User: The target is an Escherichia coli protein annotated as containing a calcium/calmodulin-dependent protein kinase II association domain: MVSENYLSDAVLLPTVSNKARLTDAERVDYFEHFLAKKPTGKIDMRTIRLGCNKAIDTGTYTFTFADKSTVSARYTFTYAWDGKEWKISTHHSSAMPEG

The starting binder is a nanobody: QVQLVESGGGLVQAGGSLRLSCAASGRTSGINGMAWFRQAPGKEREFVAAVELGVLTEYADSVKGRFTISRDNAKNTVFLQMNSLKPEDTAVYYCAAMKLPRSPEEERYPDYWGQGTQVTVSS

Here is the predicted structure of the unmutated complex.
């Protein structure tokens, strides 16, 4: 379900891994581990740029996990129109420098 | 071409809890945002909660801390857990679905609406 929002060749650059996730299987693997922690995310700041067949959603979000810990990060989603639907083409997430 | 079916509404005493469900069916490709709205008698429909990409949530101030929206990772189903219910929460609750991203200039208007389910909170 979450991976269905991504293009088949989408690039996921996760915060806590040195490896980019370039295939559906790699993204599913990453999300299975992430979702096991029962995250809830809140957008703290957001800017959206919508073009004809590309879009950018960039900002900051904070995740709260079941153990009450939090992670704040900067994010950029880029989207592409695939001829039928908007799909995520890249997703970059990086931790705030001061945590 | 997308159908949203709500369930779980009913009558509950103040301080009680209810869990609403909404299942999406049909051409659900591209739906990455789901939300709950409500409309009390004599009032305009108002936003309650939303979830994007299954994990990014937003709540109206009036329900923060009492309501929790969630989405099943494997299904096109969204839930609204409503705790500490008040008579002011009495309304028809509508499930909504949307395709994101949206123009910065657009107001938030869902692409699809469910039929609604009644929640009545007695004092």
């Amino acid at each position: 379900m979450v991976s269905e929002n991504y293009l088949s060749d989408a690039v996921l650059l996760p915060t806590v891994s040195n490896k980019a996730r370039l295939t559906d299987a790699e993204r599913v693997d990453y999300f299975e581990h992430f979702l096991a922690k029962k995250p809830t995310g809140k957008i703290d700041m957001r800017t959206i740029r919508l073009g004809c067949n590309k879009a950018i959603d960039t900002g900051t979000y904070t995740f709260t996990f079941a153990d009450k810990s939090t992670v704040s990060a900067r994010y950029t989603f880029t989207y592409a129109w695939d001829g039928k639907e908007w799909k995520i083409s890249t997703h970059h997430s990086s931790a705030m420098p001061e945590g | 071409q997308v159908q949203l079916v709500e369930s779980g509404g009913g009558l509950v005493q103040a301080g009680g809890s209810l869990r609403l469900s909404c299942a999406a069916s049909g051409r659900t490709s591209g739906i990455n945002g789901m939300a709950w709205f409500r409309q009390a008698p004599g009032k305009e429909r108002e936003f309650v909660a939303a979830v994007e990409l299954g994990v990014l949530t937003e709540y109206a101030d009036s329900v923060k801390g009492r309501f929790t929206i969630s989405r099943d990772n494997a299904k096109n189903t969204v839930f609204l857990q409503m705790n500490s219910l008040k008579p002011e929460d009495t309304a028809v609750y509508y499930c909504a679905a949307m395709k994101l991203p949206r123009s910065p200039e657009e107001e938030r208007y869902p692409d699809y609406w469910g039929q609604g389910t009644q929640v009545t909170v007695s004092s």

Where do they meet?

Advisor: The site is mostly strands, with some helix and loop. In CDR2, binder L53, V55 and L56 lie against a largely hydrophobic target patch including I43, Y61, F63, F77 and I88, while binder E52 pairs with target R46. In CDR3, P101 rests on target Y79 and W86. Numbering runs sequentially along each chain, not by an antibody scheme. All structures and binding effects here come from a model, with no experiment behind them.

User: What do the binder mutations L53A and V55K do in round one?

Advisor: Together they are predicted to diminish binding sharply, and the binder cannot be placed reliably. L53 normally contacts target N5, F77 and I88, while V55 touches F63 and pairs its backbone with G41. Lost hydrophobic bulk or a charge near F63 could be responsible.

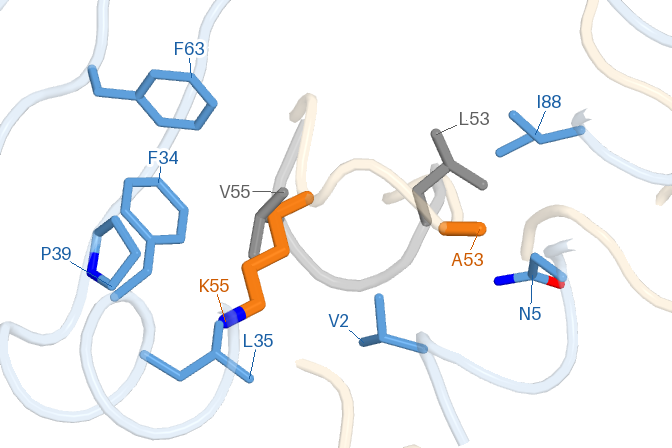
L53A and V55K are overlaid on the earlier pose near target N5, F63 and I88, with old side chains gray, new ones orange and target residues blue. Here and below, any dashes link polar atoms that lie close in one sampled model; the text goes by what most predictions agree on, which may be fewer bonds.

User: What about G30Y, in CDR1?

Advisor: Predicted affinity decreases. Glycine only grazes target E85, whereas tyrosine lies against K84 and E85 and hydrogen-bonds to the K84 backbone. Those added contacts do not explain the loss; the loop may need glycine's flexibility.

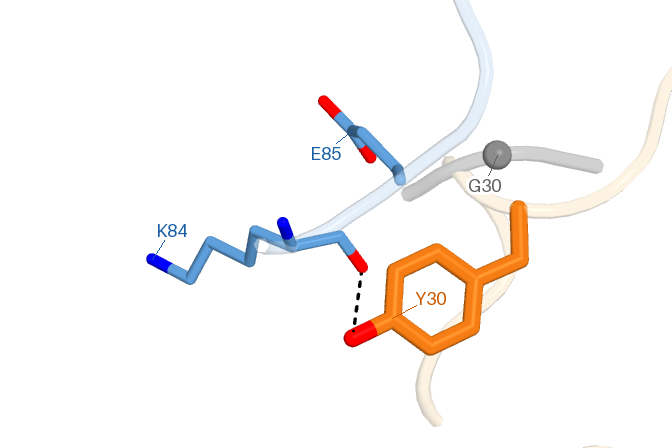
G30Y is shown with target K84 and E85.

User: And N32A with L53P?

Advisor: The pair is computed to be very unfavorable, with no dependable pose. N32 only brushes target N5, so I suspect the proline, which replaces a well-packed leucine and constrains the backbone. Neither mutation is tested alone, though.

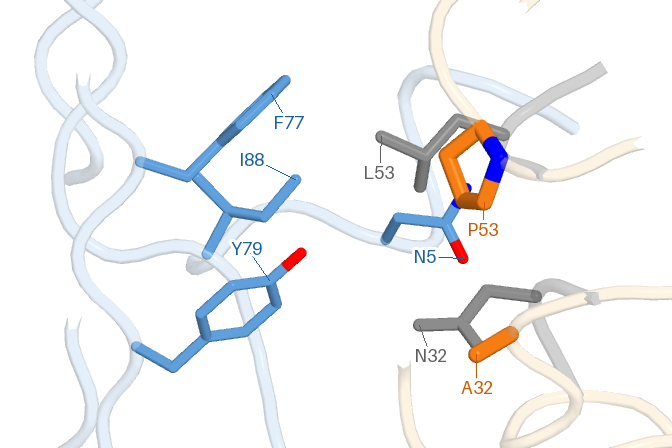
N32A and L53P are overlaid on the earlier pose beside target N5, F77, Y79 and I88.

User: How does S29A fare?

Advisor: Predicted affinity is essentially unchanged. This CDR1 serine skims target E85 and K87, and alanine still skims E85, so there seems little to lose. The starting design remains the current lead.

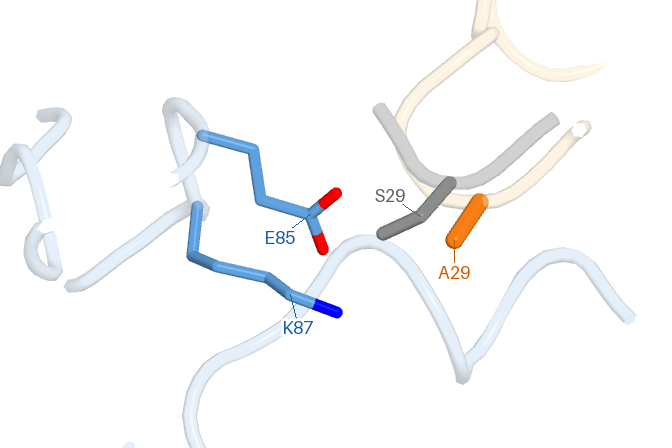
S29A appears beside target E85 and K87.

User: What happens with N32L?

Advisor: It is predicted to boost binding and becomes the current lead. Asparagine's glancing contact with target N5 gives way to leucine packed against Y79. A nonpolar side chain probably suits that aromatic ring better than an amide.

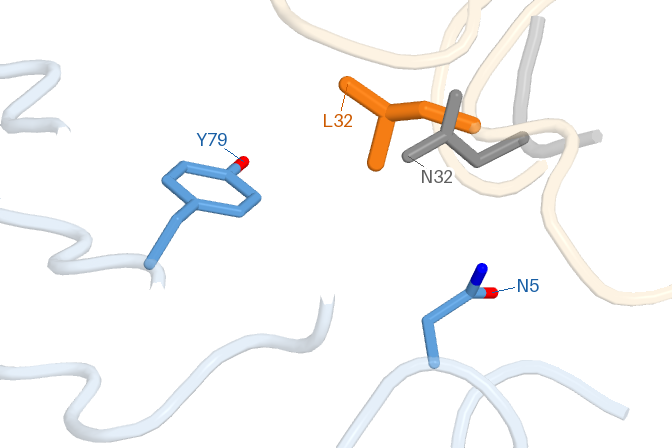
N32L is shown with target N5 and Y79.

User: And L100P, in CDR3?

Advisor: This is computed to be unfavorable. Leucine contacts target Y79 and W86; proline keeps W86 but trades Y79 for L50. Binder P101 shifts from target D57 toward L50 and A55, and binder T57 gains a backbone hydrogen bond with target I43. These mixed changes offer no clear explanation.

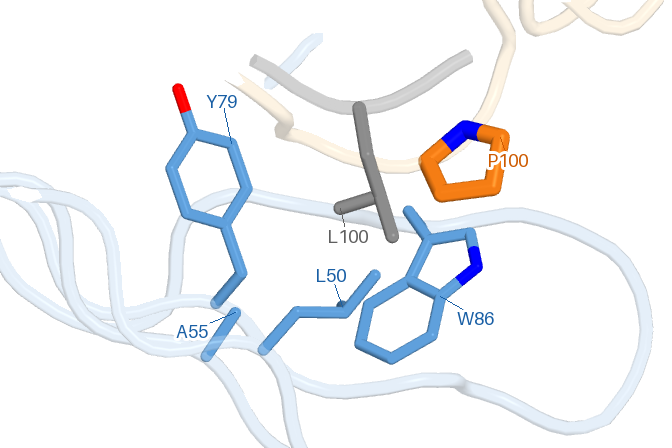
L100P appears among target L50, A55, Y79 and W86.

User: What do G30T and S103R do together?

Advisor: Predicted affinity decreases. Threonine settles against target E85, but binder S29 loses a hydrogen bond it makes to E85 in the current lead. Position 103 hardly reaches target I48 as either serine or arginine. CDR1 may be disturbed, though the two effects cannot be separated.

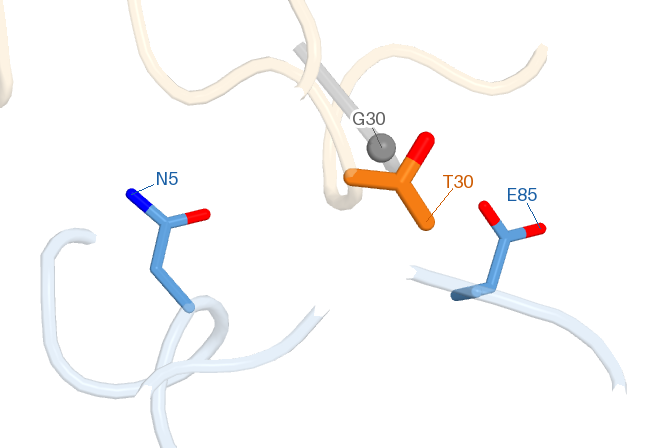
G30T is shown with target N5 and E85.

User: How about L32F?

Advisor: It is predicted to diminish binding. Phenylalanine contacts target Y79 just as leucine does, and binder L100 picks up target L50. The contacts reveal no cause, but a rigid ring may fit less well.

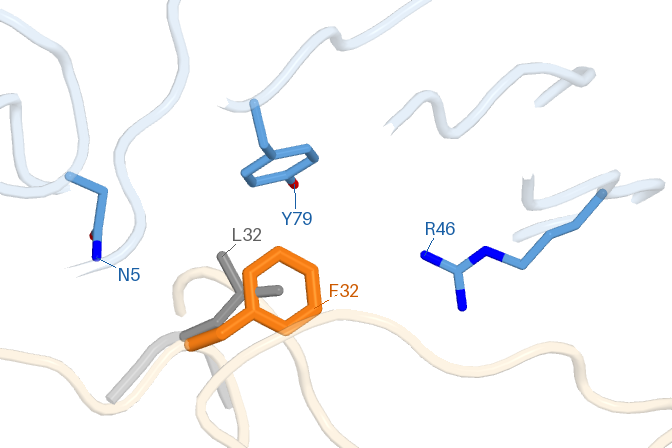
L32F appears with target N5, R46 and Y79.

User: And L32V?

Advisor: Predicted affinity decreases steeply. Valine only grazes target N5 and Y79, apparently too short to reproduce leucine's packing on the ring. Shape seems to matter here as well as hydrophobicity.

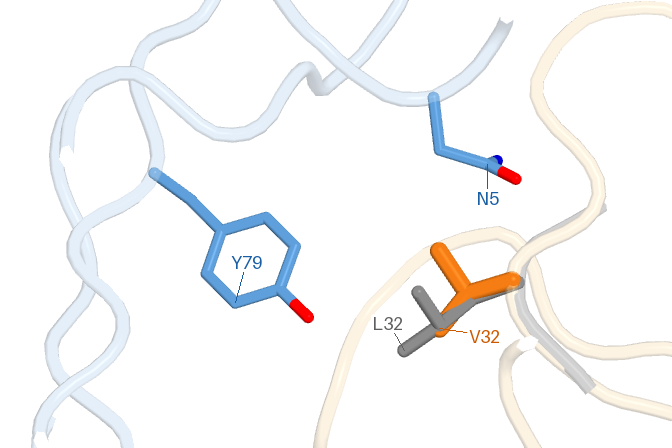
L32V is shown beside target N5 and Y79.

User: What does G30Y do now that L32 is present?

Advisor: It is again computed to be unfavorable. Tyrosine presses on target E85, and the hydrogen bond from binder S29 to E85 disappears. Binder T57 gains a backbone bond with target I43, evidently without compensating.

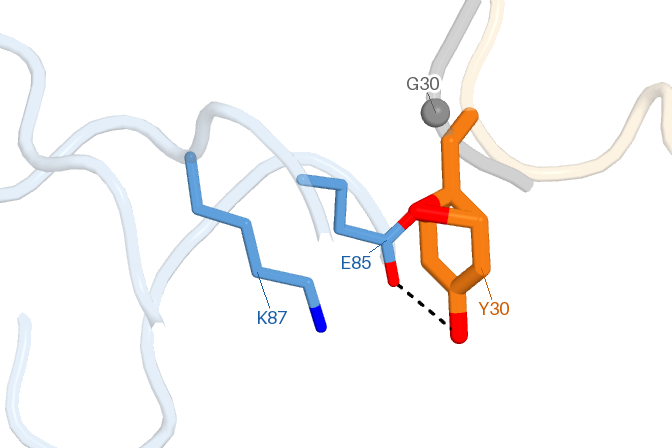
G30Y is shown with target E85 and K87.

User: What about L56Q, in CDR2?

Advisor: The mutation is predicted to diminish binding severely, and the pose becomes uncertain. Leucine nestles among target G41, I43, Y61, F63 and F77. Glutamine's amide would probably shed water there without finding good hydrogen-bond partners.

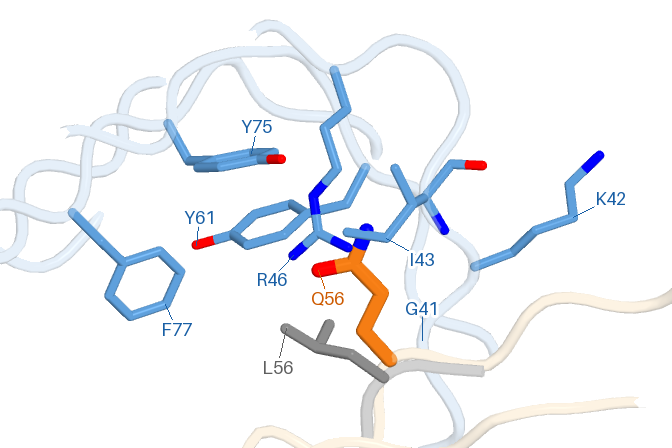
L56Q is overlaid on the earlier pose near target G41, I43, Y61 and F77.

User: How do T57V and L100V fare together?

Advisor: Predicted affinity increases, and both enter the current lead. V57 gives up threonine's side-chain hydrogen bond to target G41, keeps the backbone pairing and packs against T40. V100 retains target W86 and exchanges Y79 for L50. Binder L32 also gains target N5, while P101 leaves target D57 and gains L50 and W86. Better nonpolar packing is a plausible reason, but neither mutation can be credited alone.

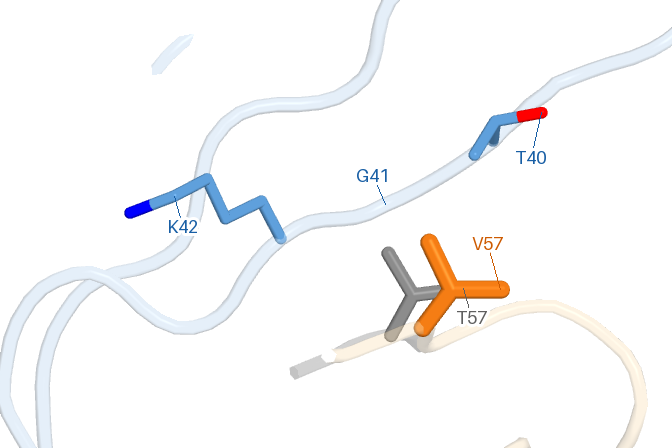
T57V is shown with target T40, G41 and K42.

User: And G30S with P101L?

Advisor: They are computed to be highly unfavorable, leaving no trustworthy pose. G30 only brushes target N5 and E85, whereas P101 fits against L50, A55, Y79 and W86. Losing proline's compact ring, glycine's flexibility or both could explain it.

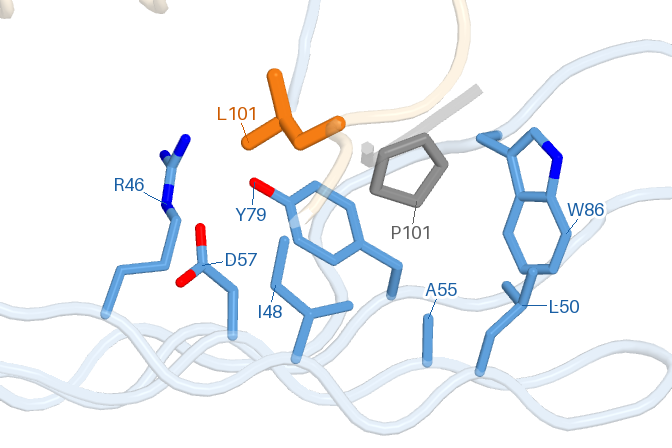
P101L appears among target L50, A55, Y79 and W86.

User: What does R102M do?

Advisor: It is predicted to boost binding and joins the current lead. Arginine in this CDR3 position contacts target L50; methionine covers both I48 and L50, although binder V100 lets go of L50. A flexible, uncharged chain likely suits these aliphatic residues better.

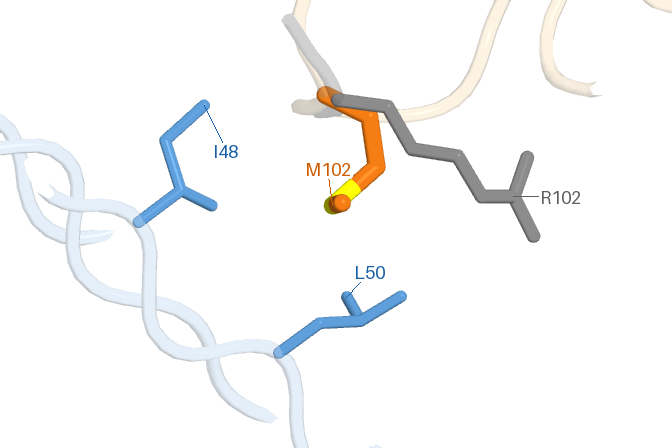
R102M is shown with target I48 and L50.

User: How about E52Y?

Advisor: Predicted affinity decreases. Glutamate forms a salt bridge with target R46, despite sitting near the like charge of D57. Tyrosine instead hydrogen-bonds to target Y79, while binder L56 and E58 gain contacts with target F77 and I43, respectively. The salt bridge seems worth more than these gains.

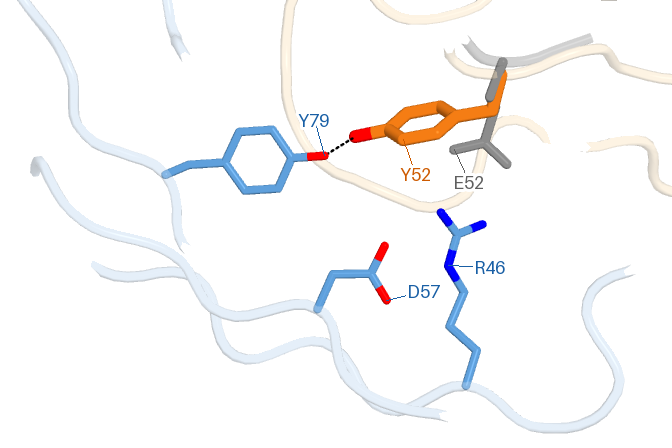
E52Y appears with target R46, D57 and Y79.

User: And G30L?

Advisor: The computed effect is strongly unfavorable. Leucine leans on target E85, but binder I31 loses its backbone hydrogen bond to target N5, and P101 comes off target L50 and A55. Binder L56 gains target F77 and binder R108 gains target L50, suggesting that the added bulk shifts the interface.

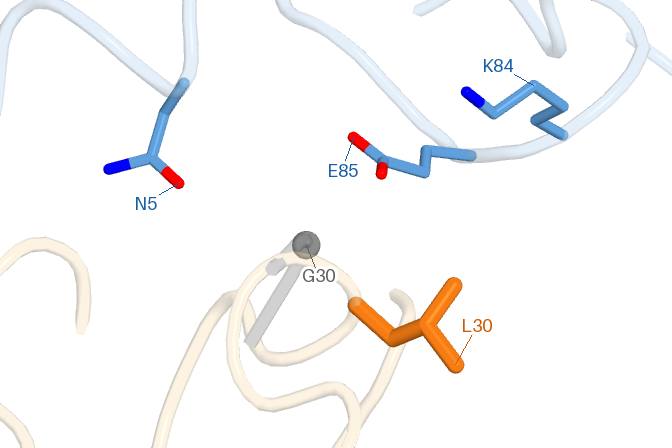
G30L is shown with target N5, K84 and E85.

User: What happens with E52L?

Advisor: It is predicted to diminish binding. Leucine scarcely touches target R46 and cannot form the salt bridge. As with tyrosine, removing the charge near target D57 apparently does not repay that loss.

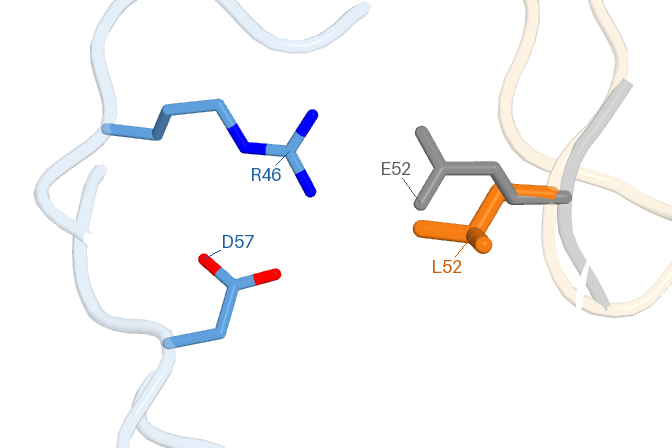
E52L appears beside target R46 and D57.

User: What about V57K?

Advisor: Predicted affinity decreases markedly. Lysine keeps valine's contact with target T40 and its backbone bond with G41. Farther away, binder M102 loses target I48 and L50, while V100 regains L50. That lost packing may matter, but the local contacts do not show why it happens.

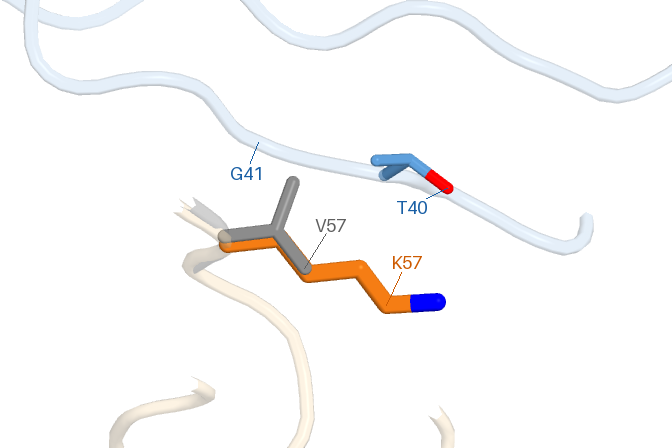
V57K is shown with target T40 and G41.

User: And R27Q?

Advisor: Predicted affinity stays about level, so the current lead stands. Neither side chain at this CDR1 position makes lasting contact with the target.

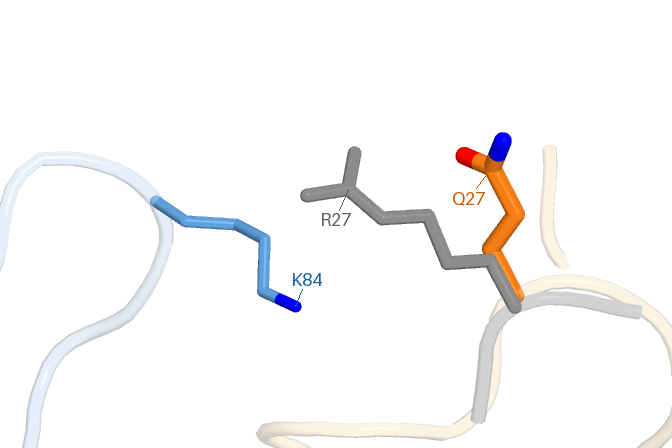
R27Q is shown with target K84.

User: Which design is best overall?

Advisor: The one carrying N32L, T57V, L100V and R102M, whose predicted binding is far better than the starting design's, with a confidently modelled interface.

Its sequence is: QVQLVESGGGLVQAGGSLRLSCAASGRTSGILGMAWFRQAPGKEREFVAAVELGVLVEYADSVKGRFTISRDNAKNTVFLQMNSLKPEDTAVYYCAAMKVPMSPEEERYPDYWGQGTQVTVSS

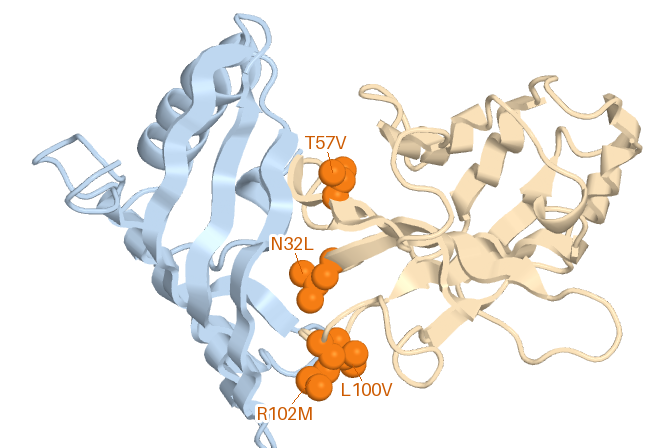
The whole final complex shows the target in pale blue, the binder in pale orange and side chains differing from the start as orange spheres.

User: What does this target want from a binder?

Advisor: The predictions favor well-fitted nonpolar side chains. In CDR2, L56 sits among target I43, Y61 and F63, L53 covers F77 and I88, and V55 and V57 pair their backbones with target G41. In CDR1, leucine at 32 suits target Y79 better than asparagine, valine or phenylalanine. In CDR3, V100 and P101 cover target W86, P101 also reaches L50, A55 and Y79, and M102 lies across I48 and L50. The evidence for L53, V55, V100 and P101 rests partly on paired mutations, so their individual preferences are less certain.

The favored polar contacts are the salt bridge from binder E52 to target R46 and, more tentatively, hydrogen bonds from binder S29 to target E85 and from the I31 backbone to target N5. Glycine is preferred at 30, probably for its small size and flexibility. The predictions argue against bulk at 30, an uncharged replacement at 52, glutamine at 56, lysine at 57 and proline at 100, even where they add contacts.